Target (fasciclin from Siphonobacter): MKKTCFALLTLWATGCVSSQGPSRTSTPSQPTSPAAPASGGRVNIAQHAARSQEHSILTKALKETGFVNTLQNSGPFTVFAPTDSAFHKSPEATALLQPDQMNRLRKVLAYHIVTGVWQTKNFQEALDRGIQRVELRTLAGEYIYVSKNGDQWLVTDKTGHKAKLETTDYAVSNGIVHVTDAVLWP

Starting design (a 66-residue minibinder): MPYYLYEARRIPRRELRRVVREIAREENADVYFVGGPRGQYQLLARLRDDDADRFRAYSISYDPDA

Modelled complex:
Amino acid sequence: MKKTCFALLTLWATGCVSSQGPSRTSTPSQPTSPAAPASGGRVNIAQHAARSQEHSILTKALKETGFVNTLQNSGPFTVFAPTDSAFHKSPEATALLQPDQMNRLRKVLAYHIVTGVWQTKNFQEALDRGIQRVELRTLAGEYIYVSKNGDQWLVTDKTGHKAKLETTDYAVSNGIVHVTDAVLWP
Amino acid sequence: MPYYLYEARRIPRRELRRVVREIAREENADVYFVGGPRGQYQLLARLRDDDADRFRAYSISYDPDA
């Protein structure tokens, strides 16, 4: 009998369901280990940013503010890493790189850093309990807010603006990196 | 103790339960463990204020060998 669509597919055994394996779903493949060579130790957050073609501005900012040393000596951390494109969306973000803006740059960068290892699966557990947003205290002492719209993870900053997480759950030796499409403002 | 000191200062592993209960009481919140790497105890506290059901995330550093 027909089988309605999927019913059919499948199966090796013949009983339809009795054997529909679940090998199904997985996330599409395994979680993509982004390109890093499988051997060799994993790099830390700052090294990862420096190797990325999309994080040259962030790498420079981390070096100039001294956060490279902080990220190496403490941790683990979760970093919400704006791309170079994210910085270029805002003249104010680009202006942070001027030498007389160092204190403000330091606060803005600290606003992108959270203690601990926070993966999307942790945020999904909140959603599964019916809670729409998770607030994380940053190293700037102020909160950011993680939420989801459809399949898109979002971070809302103190000004109410939302950044998309373009890439999530990138594991490094001292934490996790989530890539954002905008700079977060405390 | 402000909760951010638990993130910066490693506590003995045997103190985790007490610290978690202290957070739950001071926030008046239900708390849920959500995993973390060895040496980090990560939880979500459900804040019951009138504006929103939301979780506040905590990461507690501990000495796993103590």
């Amino acid at each position: 009998m027909k089988k309605t669509c999927f019913a059919l597919l499948t199966l090796w055994a013949t009983g339809c369901v009795s054997s529909q394996g679940p090998s199904r779903t997985s996330t599409p493949s395994q979680p993509t280990s982004p390109a890093a060579p499988a051997s060799g130790g994993r790099v830390n957050i700052a090294q990862h940013a420096a190797r990325s073609q999309e994080h040259s501005i962030l790498t420079k900012a981390l070096k100039e503010t001294g956060f490279v040393n902080t990220l190496q000596n403490s941790g683990p951390f979760t970093v919400f890493a704006p791309t170079d494109s994210a910085f270029h969306k805002s003249p104010e973000a680009t202006a942070l790189l001027q030498p007389d803006q160092m204190n403000r740059l330091r606060k803005v960068l600290a606003y992108h850093i959270v203690t601990g290892v926070w993966q999307t699966k942790n945020f999904q557990e909140a959603l599964d309990r019916g809670i729409q947003r998770v607030e994380l205290r940053t190293l700037a002492g102020e909160y950011i807010y993680v939420s989801k719209n459809g399949d898109q993870w979002l971070v809302t900053d103190k000004t109410g603006h939302k950044a998309k997480l373009e890439t999530t759950d990138y594991a490094v030796s001292n934490g996790i990196v989530h890539v954002t499409d905008a700079v977060l403002w405390p | 103790m402000p909760y951010y000191l638990y993130e910066a200062r490693r506590i003995p592993r045997r103190e985790l339960r007490r610290v978690v209960r202290e957070i739950a009481r001071e926030e008046n919140a239900d708390v849920y463990f959500v995993g973390g790497p060895r040496g980090q105890y990560q939880l979500l506290a459900r804040l019951r204020d009138d504006d929103a059901d939301r979780f506040r995330a905590y990461s507690i550093s501990y000495d796993p060998d103590a």

The site combines the target strand running from Arg133 to Arg137, a helix bearing Asn122, Glu125, Ala126 and Arg129, and the loop residues Val117, Trp118 and Ile131. The binder's third strand pairs with the target strand through backbone hydrogen bonds from its Phe55 and Ala57, while its Arg54 and Arg56 form salt bridges with target Glu135. Every structure and outcome here reflects how a prediction model sees the interface, and none is a laboratory measurement. Each candidate is compared with the baseline, the best design so far.

## Candidate 1: A57I

With A57I, the binder is predicted to bind much more weakly. Binder Ala57 rests against target Trp118 and Leu136 while its backbone pairs with target Glu135. With isoleucine there, no reliable complex emerges. The paired backbone probably holds this position too close to the target to admit a branched side chain.

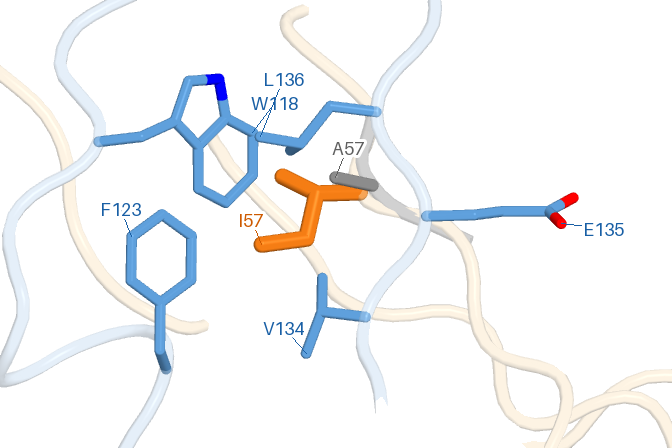
A57I is overlaid on the baseline pose, with the old side chain in gray, the new one in orange and target residues including Trp118, Glu135 and Leu136 in blue. The close-ups each come from a single predicted structure, whose polar contacts are dashed; the discussion ignores those that don't recur across predictions.

## Candidate 2: Y4W/F55Q/S59A

Predicted binding is weaker for Y4W/F55Q/S59A. Binder Trp4 touches target Arg137 as tyrosine does, and binder Ala59 settles against target Thr115. In the third strand, Gln55 still meets target Ala126 and Ile131 but loses the Arg129 contact and the backbone bond to Arg133. Binder Val34 also loses its packing against the helix, and binder Arg56 its hydrogen bond to target Tyr143. A polar amide may suit the nonpolar patch poorly, though no single change can be blamed.

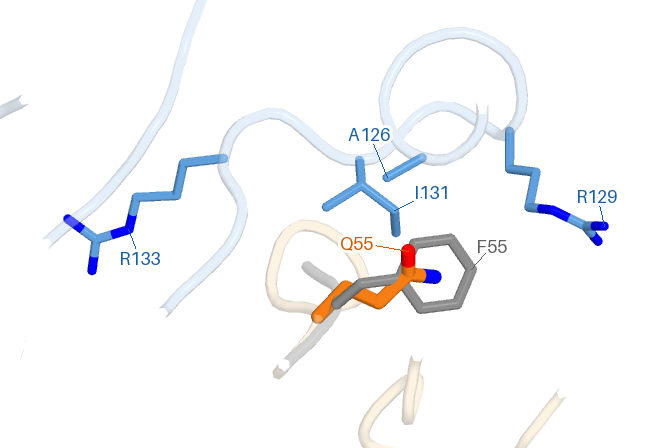
F55Q is shown beside target Ala126, Arg129, Ile131 and Arg133.

## Candidate 3: E7Q/Q40H/A57F

E7Q/Q40H/A57F makes predicted binding far weaker, and the binder cannot be placed with confidence. In the baseline, binder Glu7 only grazes target Thr115 and binder Gln40 lies against target Pro76. Crowding of target Trp118 by the new ring at position 57 would agree with candidate 1, but the other changes may contribute.

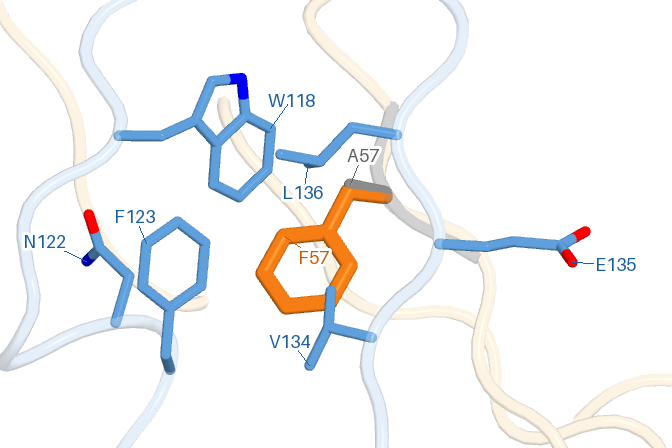
A57F is overlaid near target Trp118, Phe123, Val134 and Leu136.

## Candidate 4: Y32W

The Y32W candidate is predicted to bind more weakly. Either ring, projecting from the binder's first strand, lies against target Arg129. With tryptophan the binder shifts: its Ser59 gains contact with target Thr115, but its Phe55 loses the backbone bond to target Arg133. Accommodating the larger ring seems to cost some strand pairing.

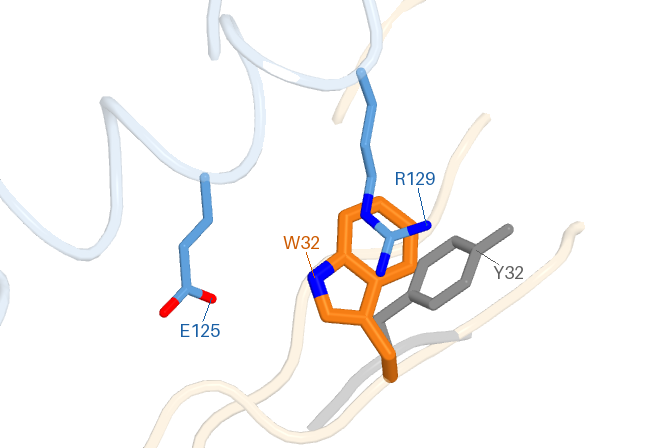
Y32W is shown with target Glu125 and Arg129.

## Candidate 5: Y32E/Q40W/R54K

For Y32E/Q40W/R54K, predicted binding is much weaker. The changes remove the ring beside target Arg129, add bulk beside target Pro76 and replace an arginine that bridges to target Glu135. Glutamate and lysine could in principle both find opposite charges here, but no dependable pose remains to show what goes amiss.

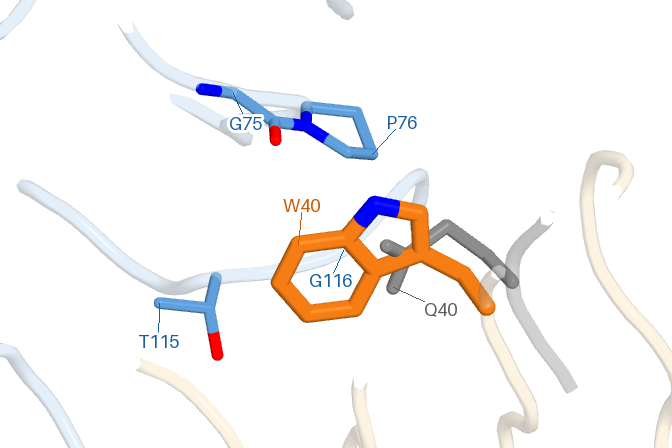
Q40W is shown with target Gly75, Pro76, Thr115 and Gly116.

## Candidate 6: A57V

A57V leaves the design predicted to bind far more weakly, with no well-defined complex. Valine adds only two methyl groups to the alanine that fits against target Trp118 and Leu136. Like isoleucine it normally favors strands, so lack of room is the likelier explanation.

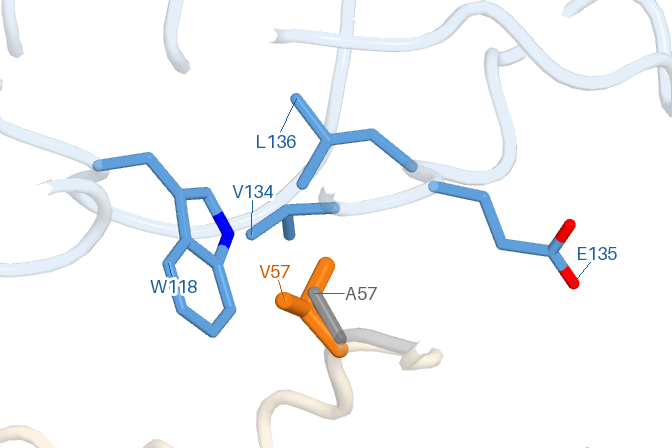
A57V is overlaid near target Trp118, Val134, Glu135 and Leu136.

## Candidate 7: R46V/R54F/Y58I

R46V/R54F/Y58I is predicted to bind much more weakly, and its placement is uncertain. In the baseline, binder Arg46 touches target Ile131, binder Arg54 meets target Arg133 and Glu135, and binder Tyr58 hardly reaches target Trp118. Phenylalanine cannot keep the salt bridge to Glu135, a plausible cost that this combination does not isolate.

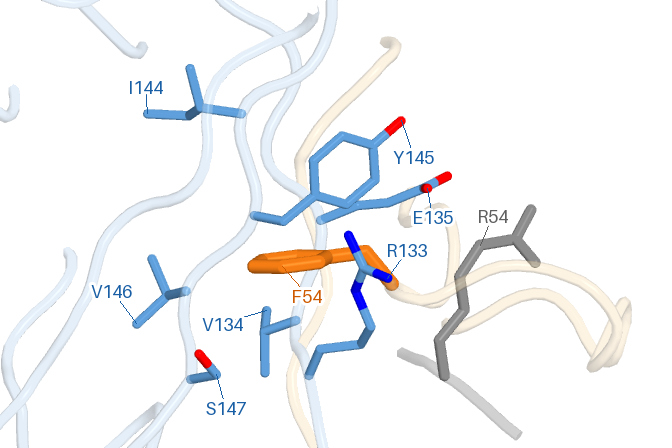
R54F is overlaid near target Arg133, Glu135 and Tyr145.

## Candidate 8: S59L

With S59L, predicted binding is far weaker. Ser59, in the binder's third strand, only brushes target Thr115, Gly116 and Trp118, yet leucine leaves no trustworthy pose. Light contact need not mean spare room, and the gap may be too narrow for leucine.

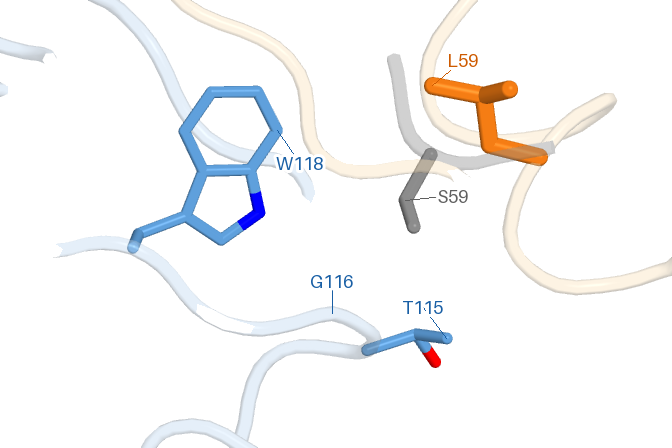
S59L is overlaid near target Thr115, Gly116 and Trp118.

## Candidate 9: E7F/L44I/R56P

The E7F/L44I/R56P candidate is predicted to bind much more weakly and lacks a reliable pose. Proline cannot reproduce binder Arg56's salt bridge to target Glu135 or its hydrogen bond to Tyr143, and it tends to disrupt strands. Reshaping binder Leu44, which touches target Trp118 and Ala126, or adding a ring near target Thr115 could also matter.

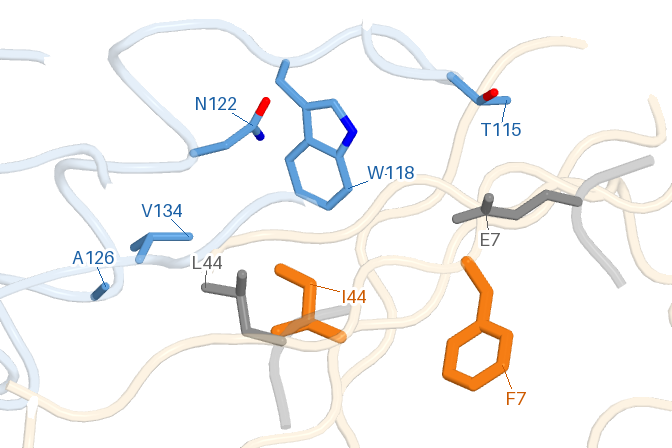
L44I and E7F are overlaid near target Thr115, Trp118 and Ala126.

## Candidate 10: R56K

R56K weakens predicted binding. Lysine still touches target Glu135, but the salt bridge and the hydrogen bond to target Tyr143 disappear, as does binder Asp53's contact with target Ile131. Positive charge alone appears insufficient, perhaps because these partners need arginine's reach and broad hydrogen-bonding group.

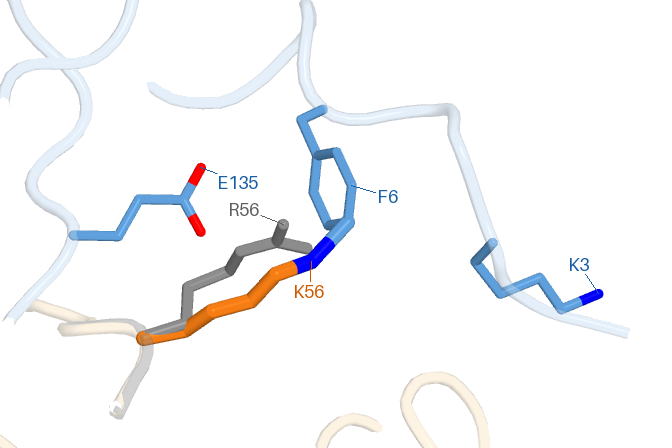
R56K is shown with target Glu135, Lys3 and Phe6.

## Candidate 11: V34Y

With V34Y, the binder is predicted to bind more weakly. Its loop residue Val34 nestles among target Trp118, Asn122 and Glu125, with a backbone hydrogen bond to Asn122. Tyrosine keeps only the Glu125 contact, the binder moves, and its Leu44 leaves target Ala126. The ring is probably too large for the space valine fills.

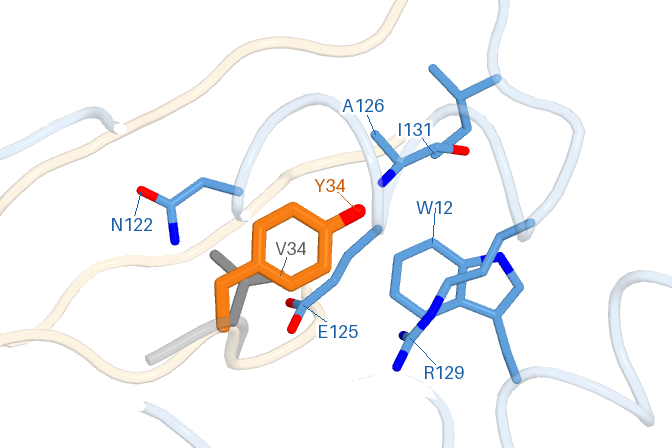
V34Y is shown near target Asn122, Glu125, Ala126 and Arg129.

## Candidate 12: F55A

The F55A candidate is predicted to bind more tightly and replaces the starting design as the baseline. Alanine gives up phenylalanine's contacts with target Ala126 and Arg129, but still touches Ile131 and pairs with the backbone of Arg133 and Glu135. Binder Arg46 now hydrogen-bonds to the backbone of target Arg129, and binder Asp53 gains packing and backbone pairing with target Gln132.

Some packing is lost, between binder Val34, Gln42 and Leu44 and target Asn122, Gly116 and Trp118, respectively. Removing the ring plausibly lets the binder approach the target loop and extend the strand pairing, which would outweigh those losses.

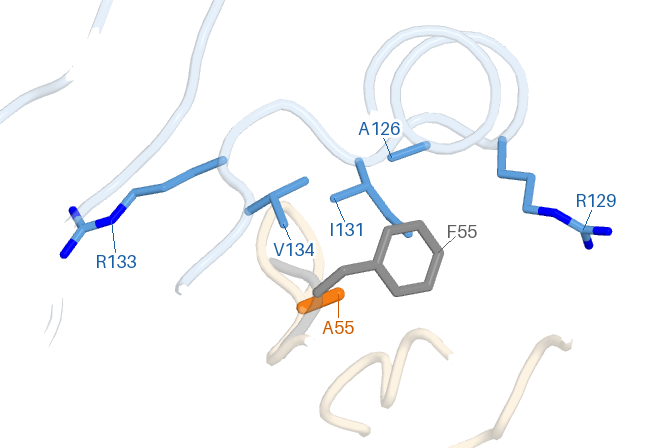
F55A is shown with target Ala126, Arg129, Ile131 and Arg133.

## Candidate 13: L43F/R46A/A57R

Predicted binding for L43F/R46A/A57R is far weaker than for the new baseline, with no convincing complex. Binder Ala46 cannot reach the backbone of target Arg129, and binder Arg57 brings a long side chain where even valine fares poorly. Either could account for the result. Binder Leu43 only skims target Trp118, so its part is unclear.

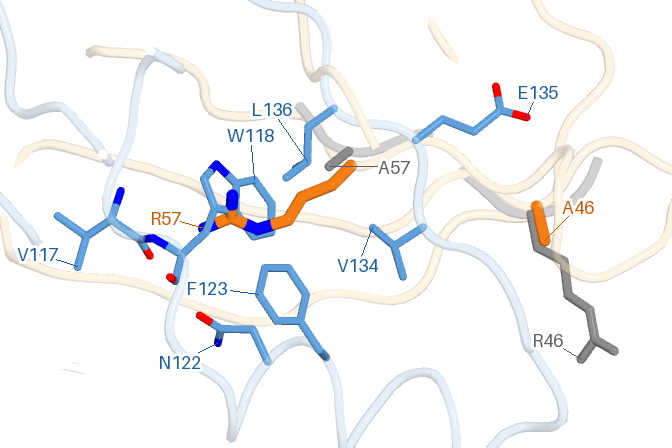
A57R and R46A are overlaid in a view that includes target Trp118, Glu135 and Leu136.

## Candidate 14: Y3M/D53I/A55Y

Y3M/D53I/A55Y is predicted to bind much more weakly. Binder Met3 lacks tyrosine's contact with target Arg137, and binder Ile53 loses the backbone bonds to target Gln132 and Arg133. Binder Tyr55 keeps target Ile131 and Glu135 as partners but no longer pairs with Arg133. In the shifted pose, binder Arg46 also releases target Arg129 and Ile131. Restored bulk at position 55 may push the loop away, although D53I could share responsibility.

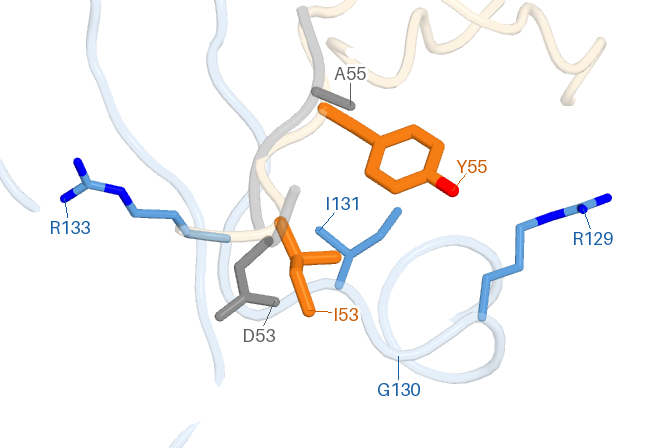
A55Y and D53I are shown with target Arg129, Gly130, Ile131 and Arg133.

## Candidate 15: Q40I/L44F/A55L

With Q40I/L44F/A55L, predicted binding is far weaker. Binder Ile40 stays on target Pro76, binder Phe44 adds contacts with target Trp118, Asn122 and Val134, and binder Leu55 reaches target Ala126. However, the binder moves: its Val34 trades packing on target Trp118 for Asn122 and loses its hydrogen bond there, while its Arg46 loses the bond to target Arg129. The added nonpolar contact apparently fails to repay what it displaces.

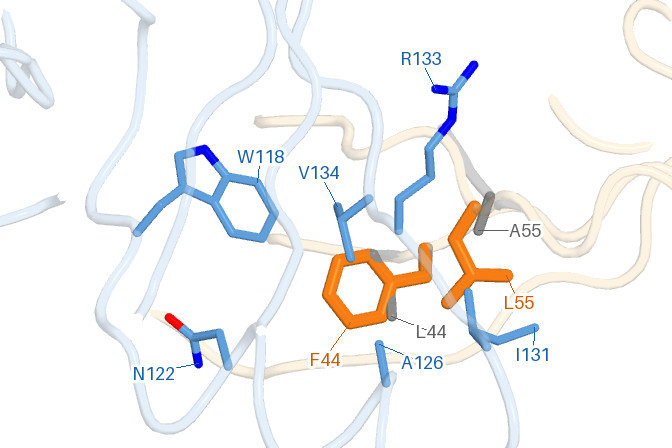
A55L and L44F are shown with target Trp118, Asn122, Ala126, Ile131 and Val134.

## Candidate 16: V34I/L43Y/Y58R

V34I/L43Y/Y58R gives much weaker predicted binding and no dependable pose. Isoleucine enlarges binder Val34, which sits against target Trp118 and Glu125, whereas binder Leu43 and Tyr58 scarcely contact the target. The contacts do not explain a loss this large.

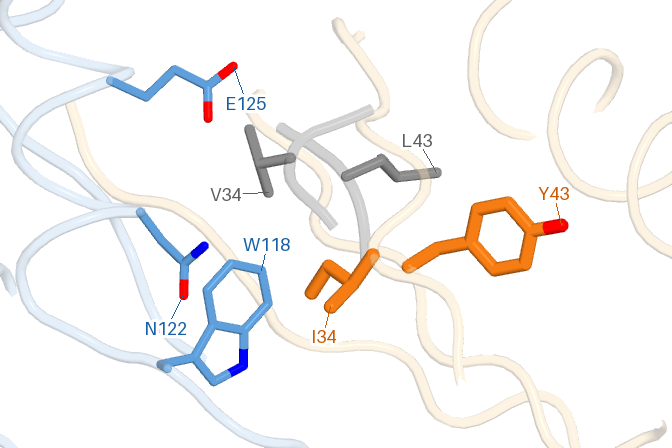
V34I and L43Y are overlaid near target Trp118, Asn122 and Glu125.

## Candidate 17: Y4A/Y41L/R46K

Predicted binding is stronger with Y4A/Y41L/R46K, and these changes join F55A in the baseline. Binder positions 4 and 41 make no persistent target contact just before or after this step. In the second strand, Lys46 keeps arginine's bond to the backbone of target Arg129 and its contact with Ile131. The pose adjusts, and the hydrogen bond to target Asn122 passes from the backbone of binder Val34 to that of Gly35. These similar contacts leave the gain unexplained, and no one change can be credited.

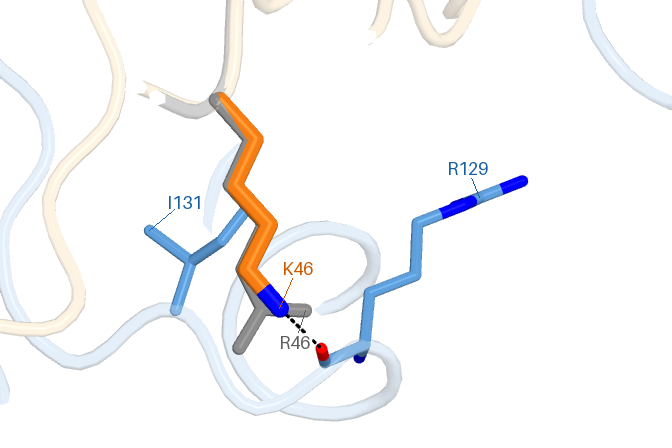
R46K is shown with target Arg129 and Ile131.

## Candidate 18: Q40R

Q40R leaves predicted binding essentially unchanged and is not carried forward. Arginine, in the binder's second strand, keeps the contact with target Pro76, reaches Gly116 and hydrogen-bonds to the backbone of Gly75. Binder Gly35 meanwhile loses its bond to target Asn122, so gain and loss may cancel.

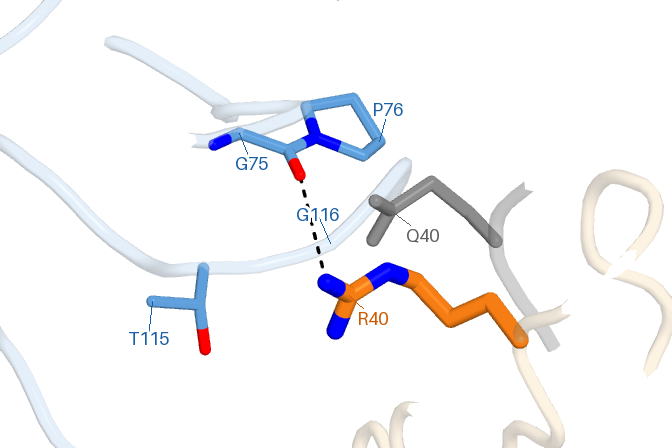
Q40R is shown with target Gly75, Pro76, Thr115 and Gly116.

## The best design

Candidate 17 is the best overall: MPYALYEARRIPRRELRRVVREIAREENADVYFVGGPRGQLQLLAKLRDDDADRARAYSISYDPDA

It differs from the starting design by Y4A/Y41L/R46K/F55A and is predicted to bind much more tightly, with a confidently modelled interface.

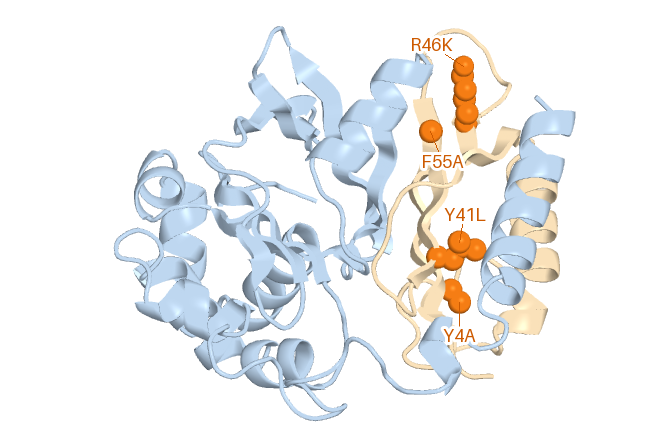
The final complex is shown with the target in pale blue, the binder in pale orange and the side chains changed by Y4A/Y41L/R46K/F55A as orange spheres.

## What this target wants

The predictions favor close backbone pairing, with binder Asp53, Ala55 and Ala57 bonding along target Gln132, Arg133 and Glu135. Alanine is preferred at both 55 and 57: it outperforms phenylalanine at the former, and even valine is very costly at the latter. Binder Arg54 and Arg56 supply salt bridges to target Glu135, and lysine is a poorer substitute at 56. Position 54 changes only in combinations, so its requirement is less certain.

Along the target helix, the models prefer binder Tyr32 to tryptophan and a compact Val34 to tyrosine. The favored designs also keep a loop backbone bond to target Asn122, binder Leu44 against target Ala126, and a long basic residue at binder position 46 reaching the backbone of target Arg129. Binder Gln42 bonds to the backbone of target Val117 but is never varied, while position 40 accepts glutamine or arginine.

The predictions argue against adding bulk at binder positions 32, 34, 55, 57 and 59, and against gaining nonpolar contact at the expense of hydrogen bonds to or between the backbones.